Engineer: An arginine juts from a helix near the start of our target, a bacterial tRNA (guanine-N(7)-)-methyltransferase. The binder is a nanobody, numbered sequentially along its chain.

Target: MDSRETAPSPERNKQPILEVLARVLPPRGLVLEIGSGTGQHVAHFARALPALTFQPSEMDVERHASIEAWVAEGNLSNVKPPLAIDVTKHPWPVSAADAVVCINVIHISPWEATLALMAGAGRILPAGGVLVTYGPYMRGGAHTSQSNDAFDASLRARNPLWGVRDMDKVAEVAGNEGLALEKAVPMPANNFTLVWRKPHP

Starting nanobody: QVQLQESGGGLVQAGGSLRLSCAASAALSSFVHVGWYRQAPGKERAAAAAASDGGNTWAADSVKGRFTISRDNAKNTVYLQMNSLKPEDTAVYYCAAGAEYYEGFDYWGQGTQVTVSS

In silico complex, binder last:
């Protein structure tokens, strides 16, 4: 049986996200993915960027078979086995990575997960390293599209600790951990890919 | 591929009521959230109402108390009950559904026109 799970949003966003990653990720090294979900993203990225090694992670271990199935279907040799990482549990089982990628996690988690993500990324990235986050964001206290109001409300109805976050407030938290917002790249469906950089000394 | 089809739109006098229906080609239990959006002429598409798989509902301030979203899992149908209609409610209404909470609604209907005359 094919264990690959699919979701519609990774199929829509994997290529636009890849185009940003190709410009901002280092040419070689280890990329940690937080919240790998079905594995559609990491498989797509690893196929396109063979000089990088990808470390998927997903705290829901039920999803690991899907991640492995996507990697196996692609015959990908540059993807490590998935880890079970709860972003809020420090230290992470990965102590160093050249980049961190985190897609559609910040708004589907408590605010504490954003704090922990920034702290963990700040700790494991080298000078010049990058954290890339993707999802819907508010800007200046307002949604960037009226269509996000219902989505944000649906998130909070599912879990009152979830919600679309303001990129200015995320930037404050990132700054406390030595990460600066370098780019906010508009994406389809009123989403953003945010590029956070750990500066060179 | 999931299909959503709206029906029940039309012309109605101000103060009147309409009930929109959205038939889904997949079981409603496969969606984590459903919603109704509307787009008035020259305006951006905006959310009117939404419901989560936990049963909680939301309505935009402009329609709160007048519009109610509901679902009938046995009929694979999402409803929007619209009461006390006003001319500013004139819009194309779209049904939406999402299979995951990742980044909004994944599936959209073709839309149904609601016109509220004064």

How do they meet?

Analyst: That arginine, Arg12, forms salt bridges with Glu103 and Asp106 in the binder's CDR3 loop. CDR1, CDR2 and the framework lie against the target helix spanning Gln146 to Arg158. All structures and binding effects here are computed, not measured.

Engineer: Rate E100N, Y101I and F105Y together, against the starting baseline.

Analyst: Very harmful, by prediction. Binder Glu100 pairs with target Arg63, and Tyr101 rests on target Leu155, Arg158 and Trp162. The swaps remove that charge and that ring, but the variant has no reliable placement, so the cause stays open.

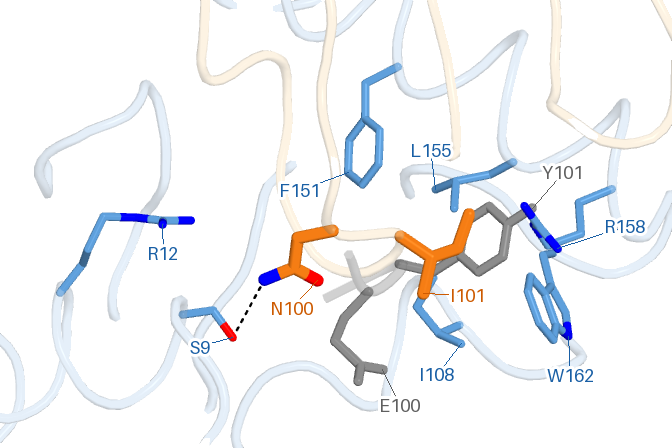
Y101I and E100N near target Arg12, Leu155, Arg158 and Trp162, with old side chains gray, new ones orange and target residues blue. Only one of the repeated predictions is pictured each time, with dashes for its possible hydrogen bonds; some don't hold up in repeat predictions, and the text doesn't count them.

Engineer: Would S52M, Y101R and D106E change binding?

Analyst: Yes, it is predicted to be far weaker, with no dependable pose. An arginine replacing binder Tyr101 might be repelled by target Arg158, though the other swaps could also contribute.

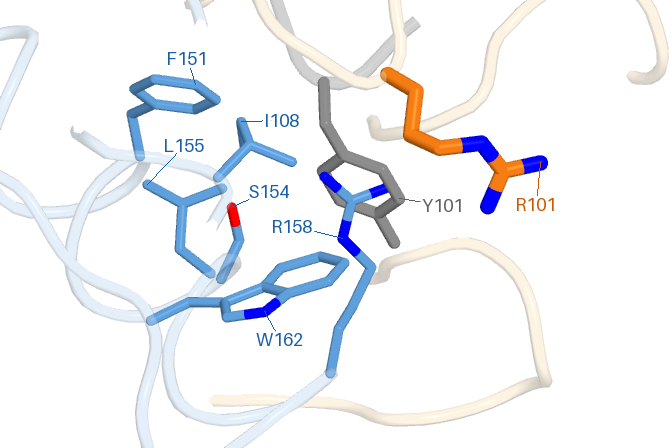
Y101R near target Leu155, Arg158 and Trp162.

Engineer: With G104P and F105Y, would the binder lose grip?

Analyst: Yes, its modelled grip loosens sharply. Both original residues only graze target Phe151, and the variant cannot be placed with confidence. Proline restricts the backbone, which this loop may not accommodate.

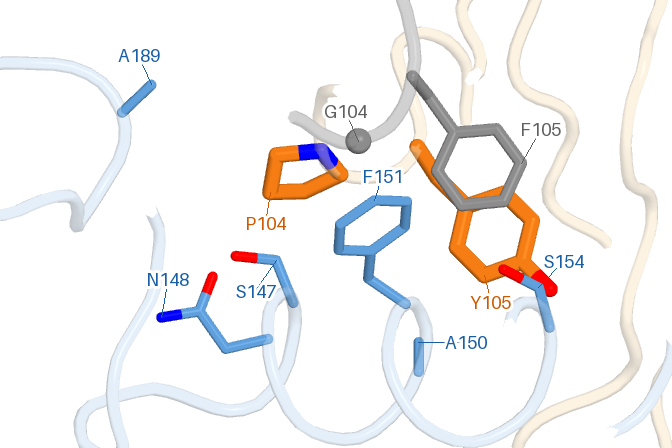
G104P and F105Y near target Ser147, Asn148 and Phe151.

Engineer: What's the verdict on E100D?

Analyst: Indifferent: no real predicted change. The shorter acid trades the salt bridge with target Arg63 for packing on Ala7 and a hydrogen bond to Ser9. Binder Glu103 also loses its bridge to target Arg12. Gains and losses seem to cancel, and the baseline stays.

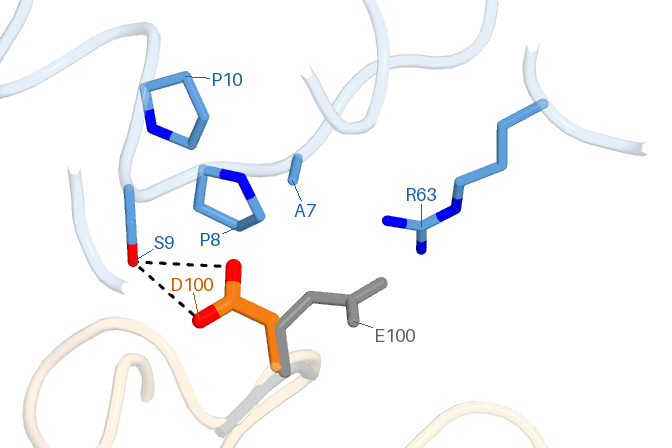
E100D near target Ala7, Ser9 and Arg63.

Engineer: Estimate whether F105Y alone improves, impairs or maintains binding.

Analyst: It likely maintains it in the model, and is not kept. The ring still only brushes target Arg12, and the added hydroxyl finds no target partner. That points to the proline as the trouble in the preceding G104P pairing.

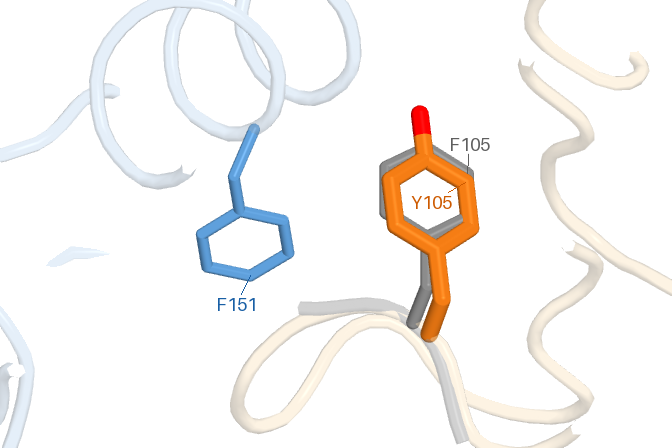
F105Y near target Phe151.

Engineer: How do S52H and G104R change affinity?

Analyst: They lower the predicted affinity. Two small binder residues, one skimming target Ser154 and Ala157 and the other Phe151, become bulky. Crowding is plausible, but the pose is too uncertain to show it.

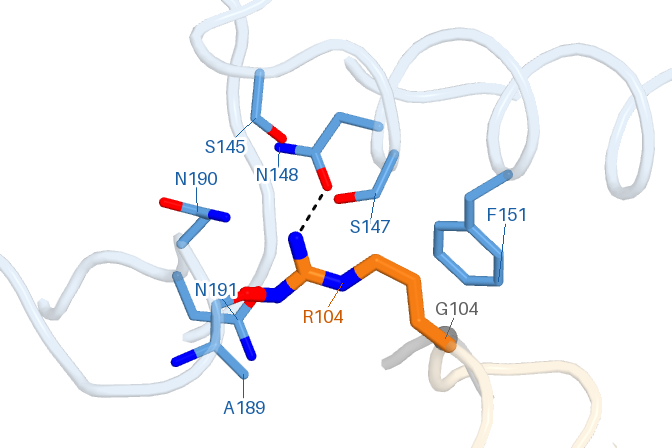
G104R near target Ser147, Asn148 and Phe151.

Engineer: Rate W58N, Y102H and D106E.

Analyst: Harmful, the predictions say, with no settled pose. Each alters an existing contact: binder Trp58 covers target Asp149, Ala150 and Ala153, Tyr102 hydrogen-bonds to target Arg63, and Asp106 pairs with target Arg12. Their effects cannot be separated.

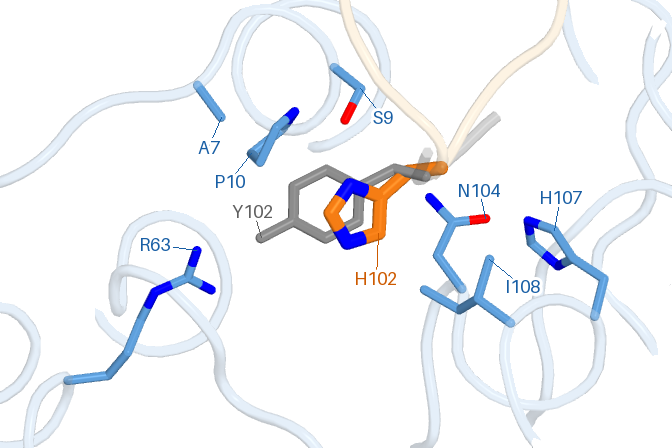
Y102H near target Arg63, Asn104 and His107.

Engineer: Would N56G, E100D and Y101L bind any differently from the baseline?

Analyst: Yes, more strongly by prediction, and this trial becomes the baseline. Binder Leu101 keeps target Arg158 and Trp162 while exchanging Leu155 for Ile108. Asp100 hydrogen-bonds to the side chain and backbone of target Ser9, and Gly56 gives up a bond to target Ala157. E100D was neutral alone, so the gain probably needs at least one companion.

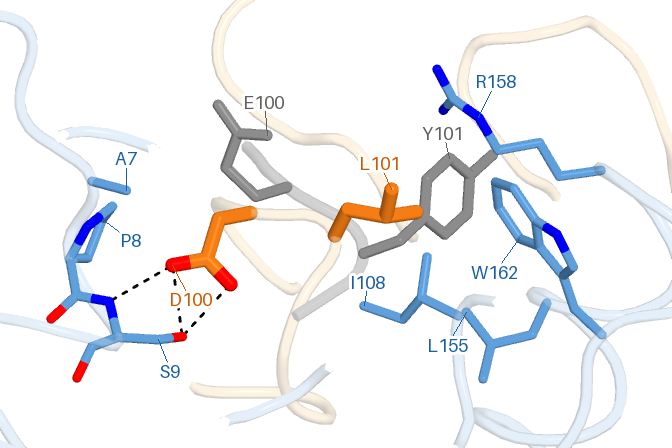
Y101L and E100D near target Ser9, Ile108, Arg158 and Trp162.

Engineer: Would an H33W variant lose grip?

Analyst: Yes, its computed grip loosens. The larger CDR1 ring reaches target Leu155 and Arg158 but drops histidine's hydrogen bond to Ser154. Binder Tyr37 also loses target Ser147, and Leu101 loses target Arg158. The extra bulk may displace neighboring contacts.

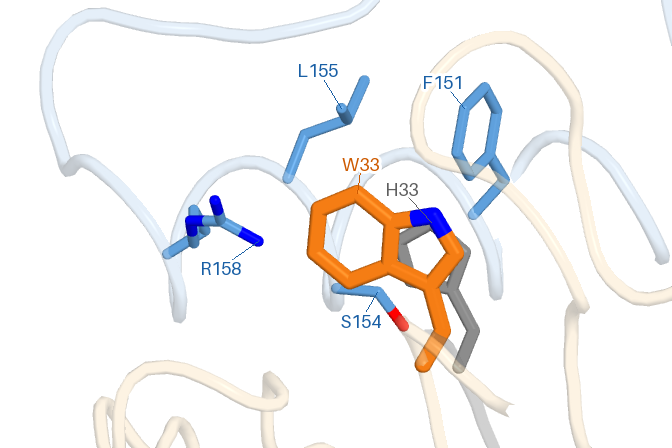
H33W near target Phe151, Ser154, Leu155 and Arg158.

Engineer: What's the verdict on H33W with S52A and G54N?

Analyst: Favorable: stronger predicted binding, and all three enter the baseline. Trp33 touches the same residues as it does alone. In CDR2, Ala52 now packs against target Arg158, while Asn54, replacing a glycine with no steady contact, hydrogen-bonds to that arginine's backbone. These additions apparently outweigh or relieve the tryptophan's cost.

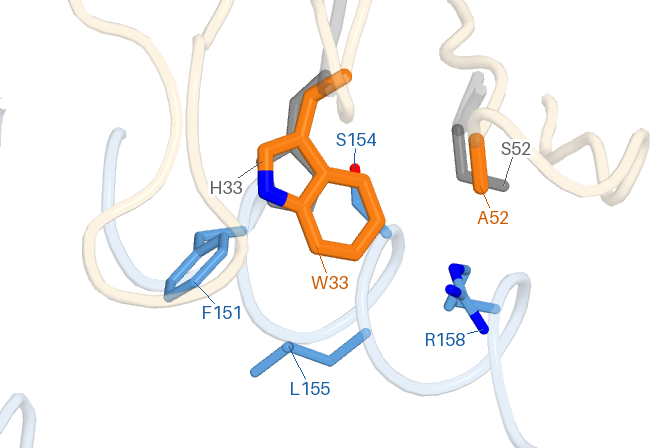
H33W and S52A near target Phe151, Ser154 and Arg158.

Engineer: Estimate the effect of N54E, A99K and Y102G.

Analyst: They likely impair binding severely, in the model. Binder Glu54 loses the bond to target Arg158's backbone, which an acid cannot donate. Gly102 keeps its backbone bond to target His107 but sheds packing on Ser9, Pro10, Asn104 and Ile108. Lys99 still touches target Pro8. Either loss could matter.

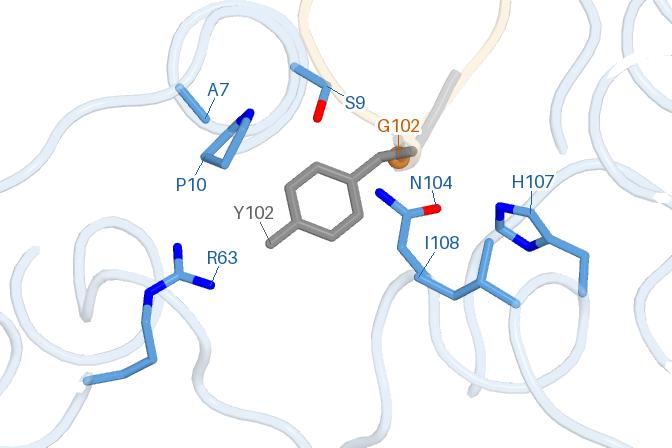
Y102G near target Ser9, Pro10, Asn104, His107 and Ile108.

Engineer: How does Y102E change affinity?

Analyst: It raises the predicted affinity and joins the baseline. Glutamate keeps the packing on target Asn104 and Ile108 and the backbone bond to His107, and adds a hydrogen bond to Ser9. This spot seems to suit a side chain that both packs and accepts a bond. The wider interface shifts too: binder Trp33 loses contacts, while Tyr37, Arg45 and Ala50 gain them along the target helix.

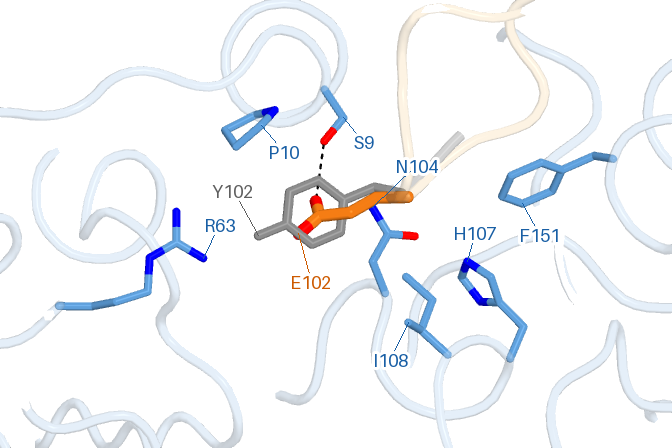
Y102E near target Ser9, Asn104, His107 and Ile108.

Engineer: Rate D100A and E102L.

Analyst: Very harmful, by prediction. Binder Asp100 pairs with target Arg12 in this baseline, and alanine holds no steady contact. Leu102 retains only target Ile108, and neighboring Glu103 loses its bonds to target Asn13 and Tyr134. Removing both acids seems to unravel a shared polar network.

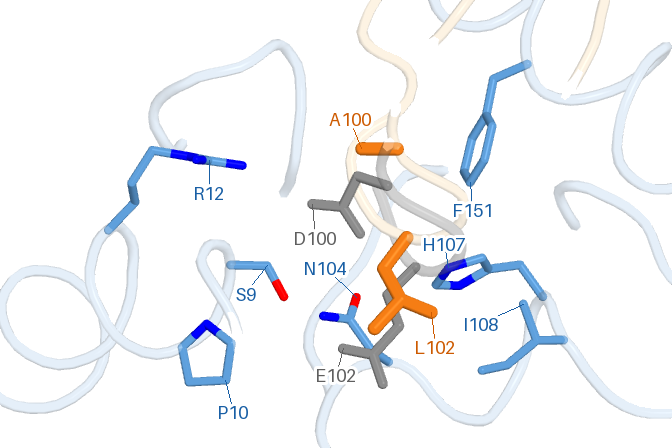
E102L and D100A near target Ser9, Arg12 and Ile108.

Engineer: Would G56D and E103D change binding?

Analyst: Yes, it is expected to be far weaker, with no trustworthy placement. Binder Glu103 bridges to target Arg12 and hydrogen-bonds to Asn13, Asn104 and Tyr134. Aspartate keeps the charge but may fall short of those partners. The new acid at binder position 56, near target Ala157, could also cost something.

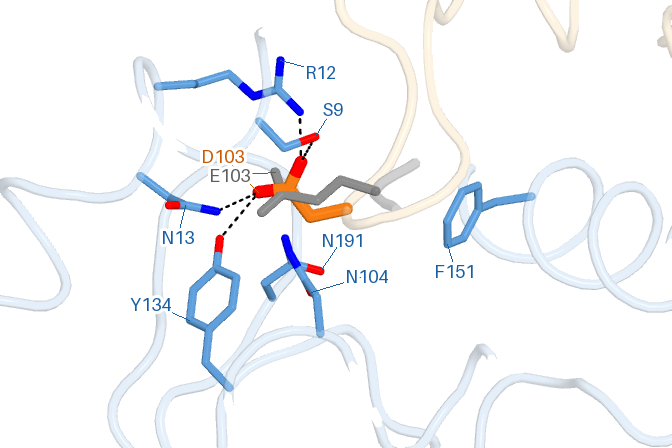
E103D near target Arg12, Asn13, Asn104 and Tyr134.

Engineer: With A50G, W58F and E103Q, would the binder lose grip?

Analyst: Yes, its predicted grip loosens greatly, and the pose is unresolved. Glutamine keeps glutamate's length but lacks the charge for target Arg12. The other swaps shrink binder side chains resting on target Ala153, so charge may not be the whole story.

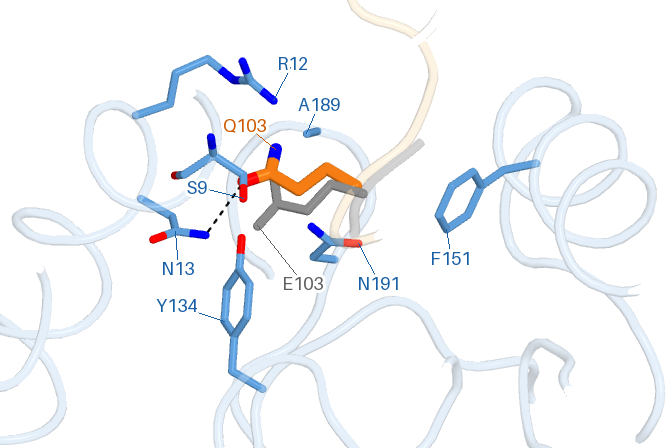
E103Q near target Arg12, Asn13 and Tyr134.

Engineer: What's the verdict on V32W, W33T and D53S?

Analyst: Unfavorable: much weaker predicted binding. Binder Asp53 can no longer form its salt bridge with target Arg158, the ring lying on target Ser154 disappears, and bulk arrives at binder position 32. Without a credible pose, none can be singled out.

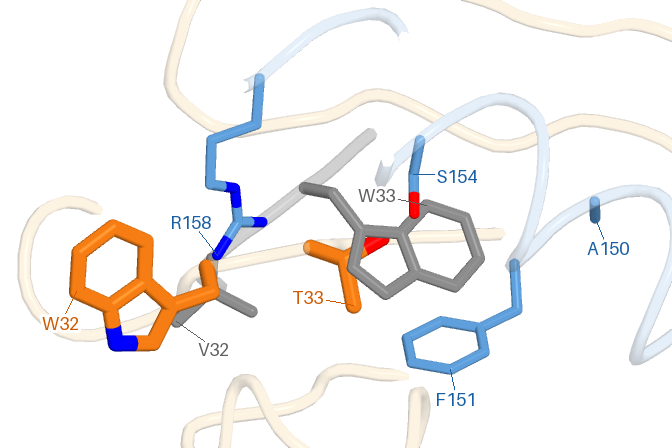
V32W and W33T near target Ser154 and Arg158.

Engineer: Estimate the effect of G104P and F105Y on the current baseline.

Analyst: They likely improve binding in the model, and both are kept. Binder Pro104 gives up glycine's backbone bond to target Ser147 but nestles against Pro136, Asn148 and Phe151. Tyr105 packs on target Arg12, as phenylalanine did. The same pair fares far worse on the starting design, so the intervening swaps presumably position the loop to accept proline.

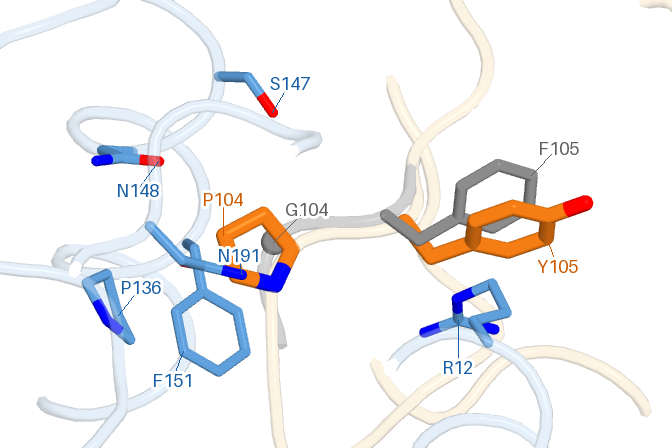
G104P and F105Y near target Arg12, Pro136, Asn148 and Phe151.

Engineer: Which design is best overall?

Analyst: That one, carrying H33W, S52A, G54N, N56G, E100D, Y101L, Y102E, G104P and F105Y. It is predicted to bind far better than the start, with a confidently modelled interface.

Final nanobody: QVQLQESGGGLVQAGGSLRLSCAASAALSSFVWVGWYRQAPGKERAAAAAAADNGGTWAADSVKGRFTISRDNAKNTVYLQMNSLKPEDTAVYYCAAGADLEEPYDYWGQGTQVTVSS

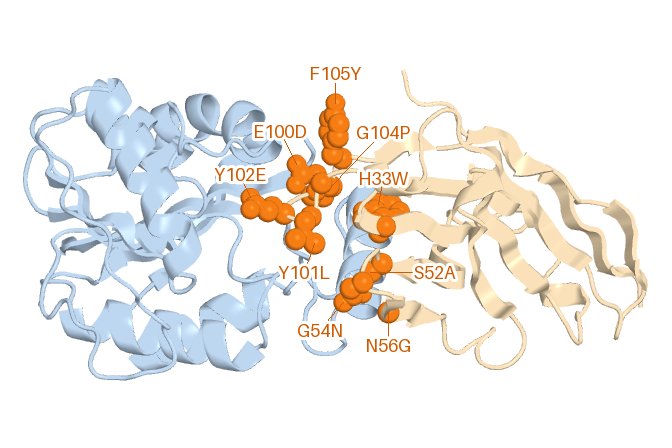
The whole final complex, target pale blue and binder pale orange, with side chains that differ from the start as orange spheres.

Engineer: What does this target want from a binder?

Analyst: The predictions favor an acidic CDR3 facing target Ser9 and Arg12. That means aspartate at binder position 100, glutamate at 102, and glutamate at 103, which also reaches target Asn13, Asn104 and Tyr134. Between the acids, leucine at 101 supplies packing, and in this remodelled loop proline at 104 fits against target Phe151.

Along the target helix, they favor small binder residues at 50 and 52, tryptophan at 58, and aspartate at 53 and asparagine at 54 to engage target Arg158's charge and backbone. Trp33 appears in a favored design only alongside the CDR2 swaps.

They disfavor designs that strip the CDR3 acids, shorten or neutralize Glu103, or add positive charge to that loop, though this evidence comes from combined swaps. They also caution against assuming that a swap behaves the same way once its neighbors change.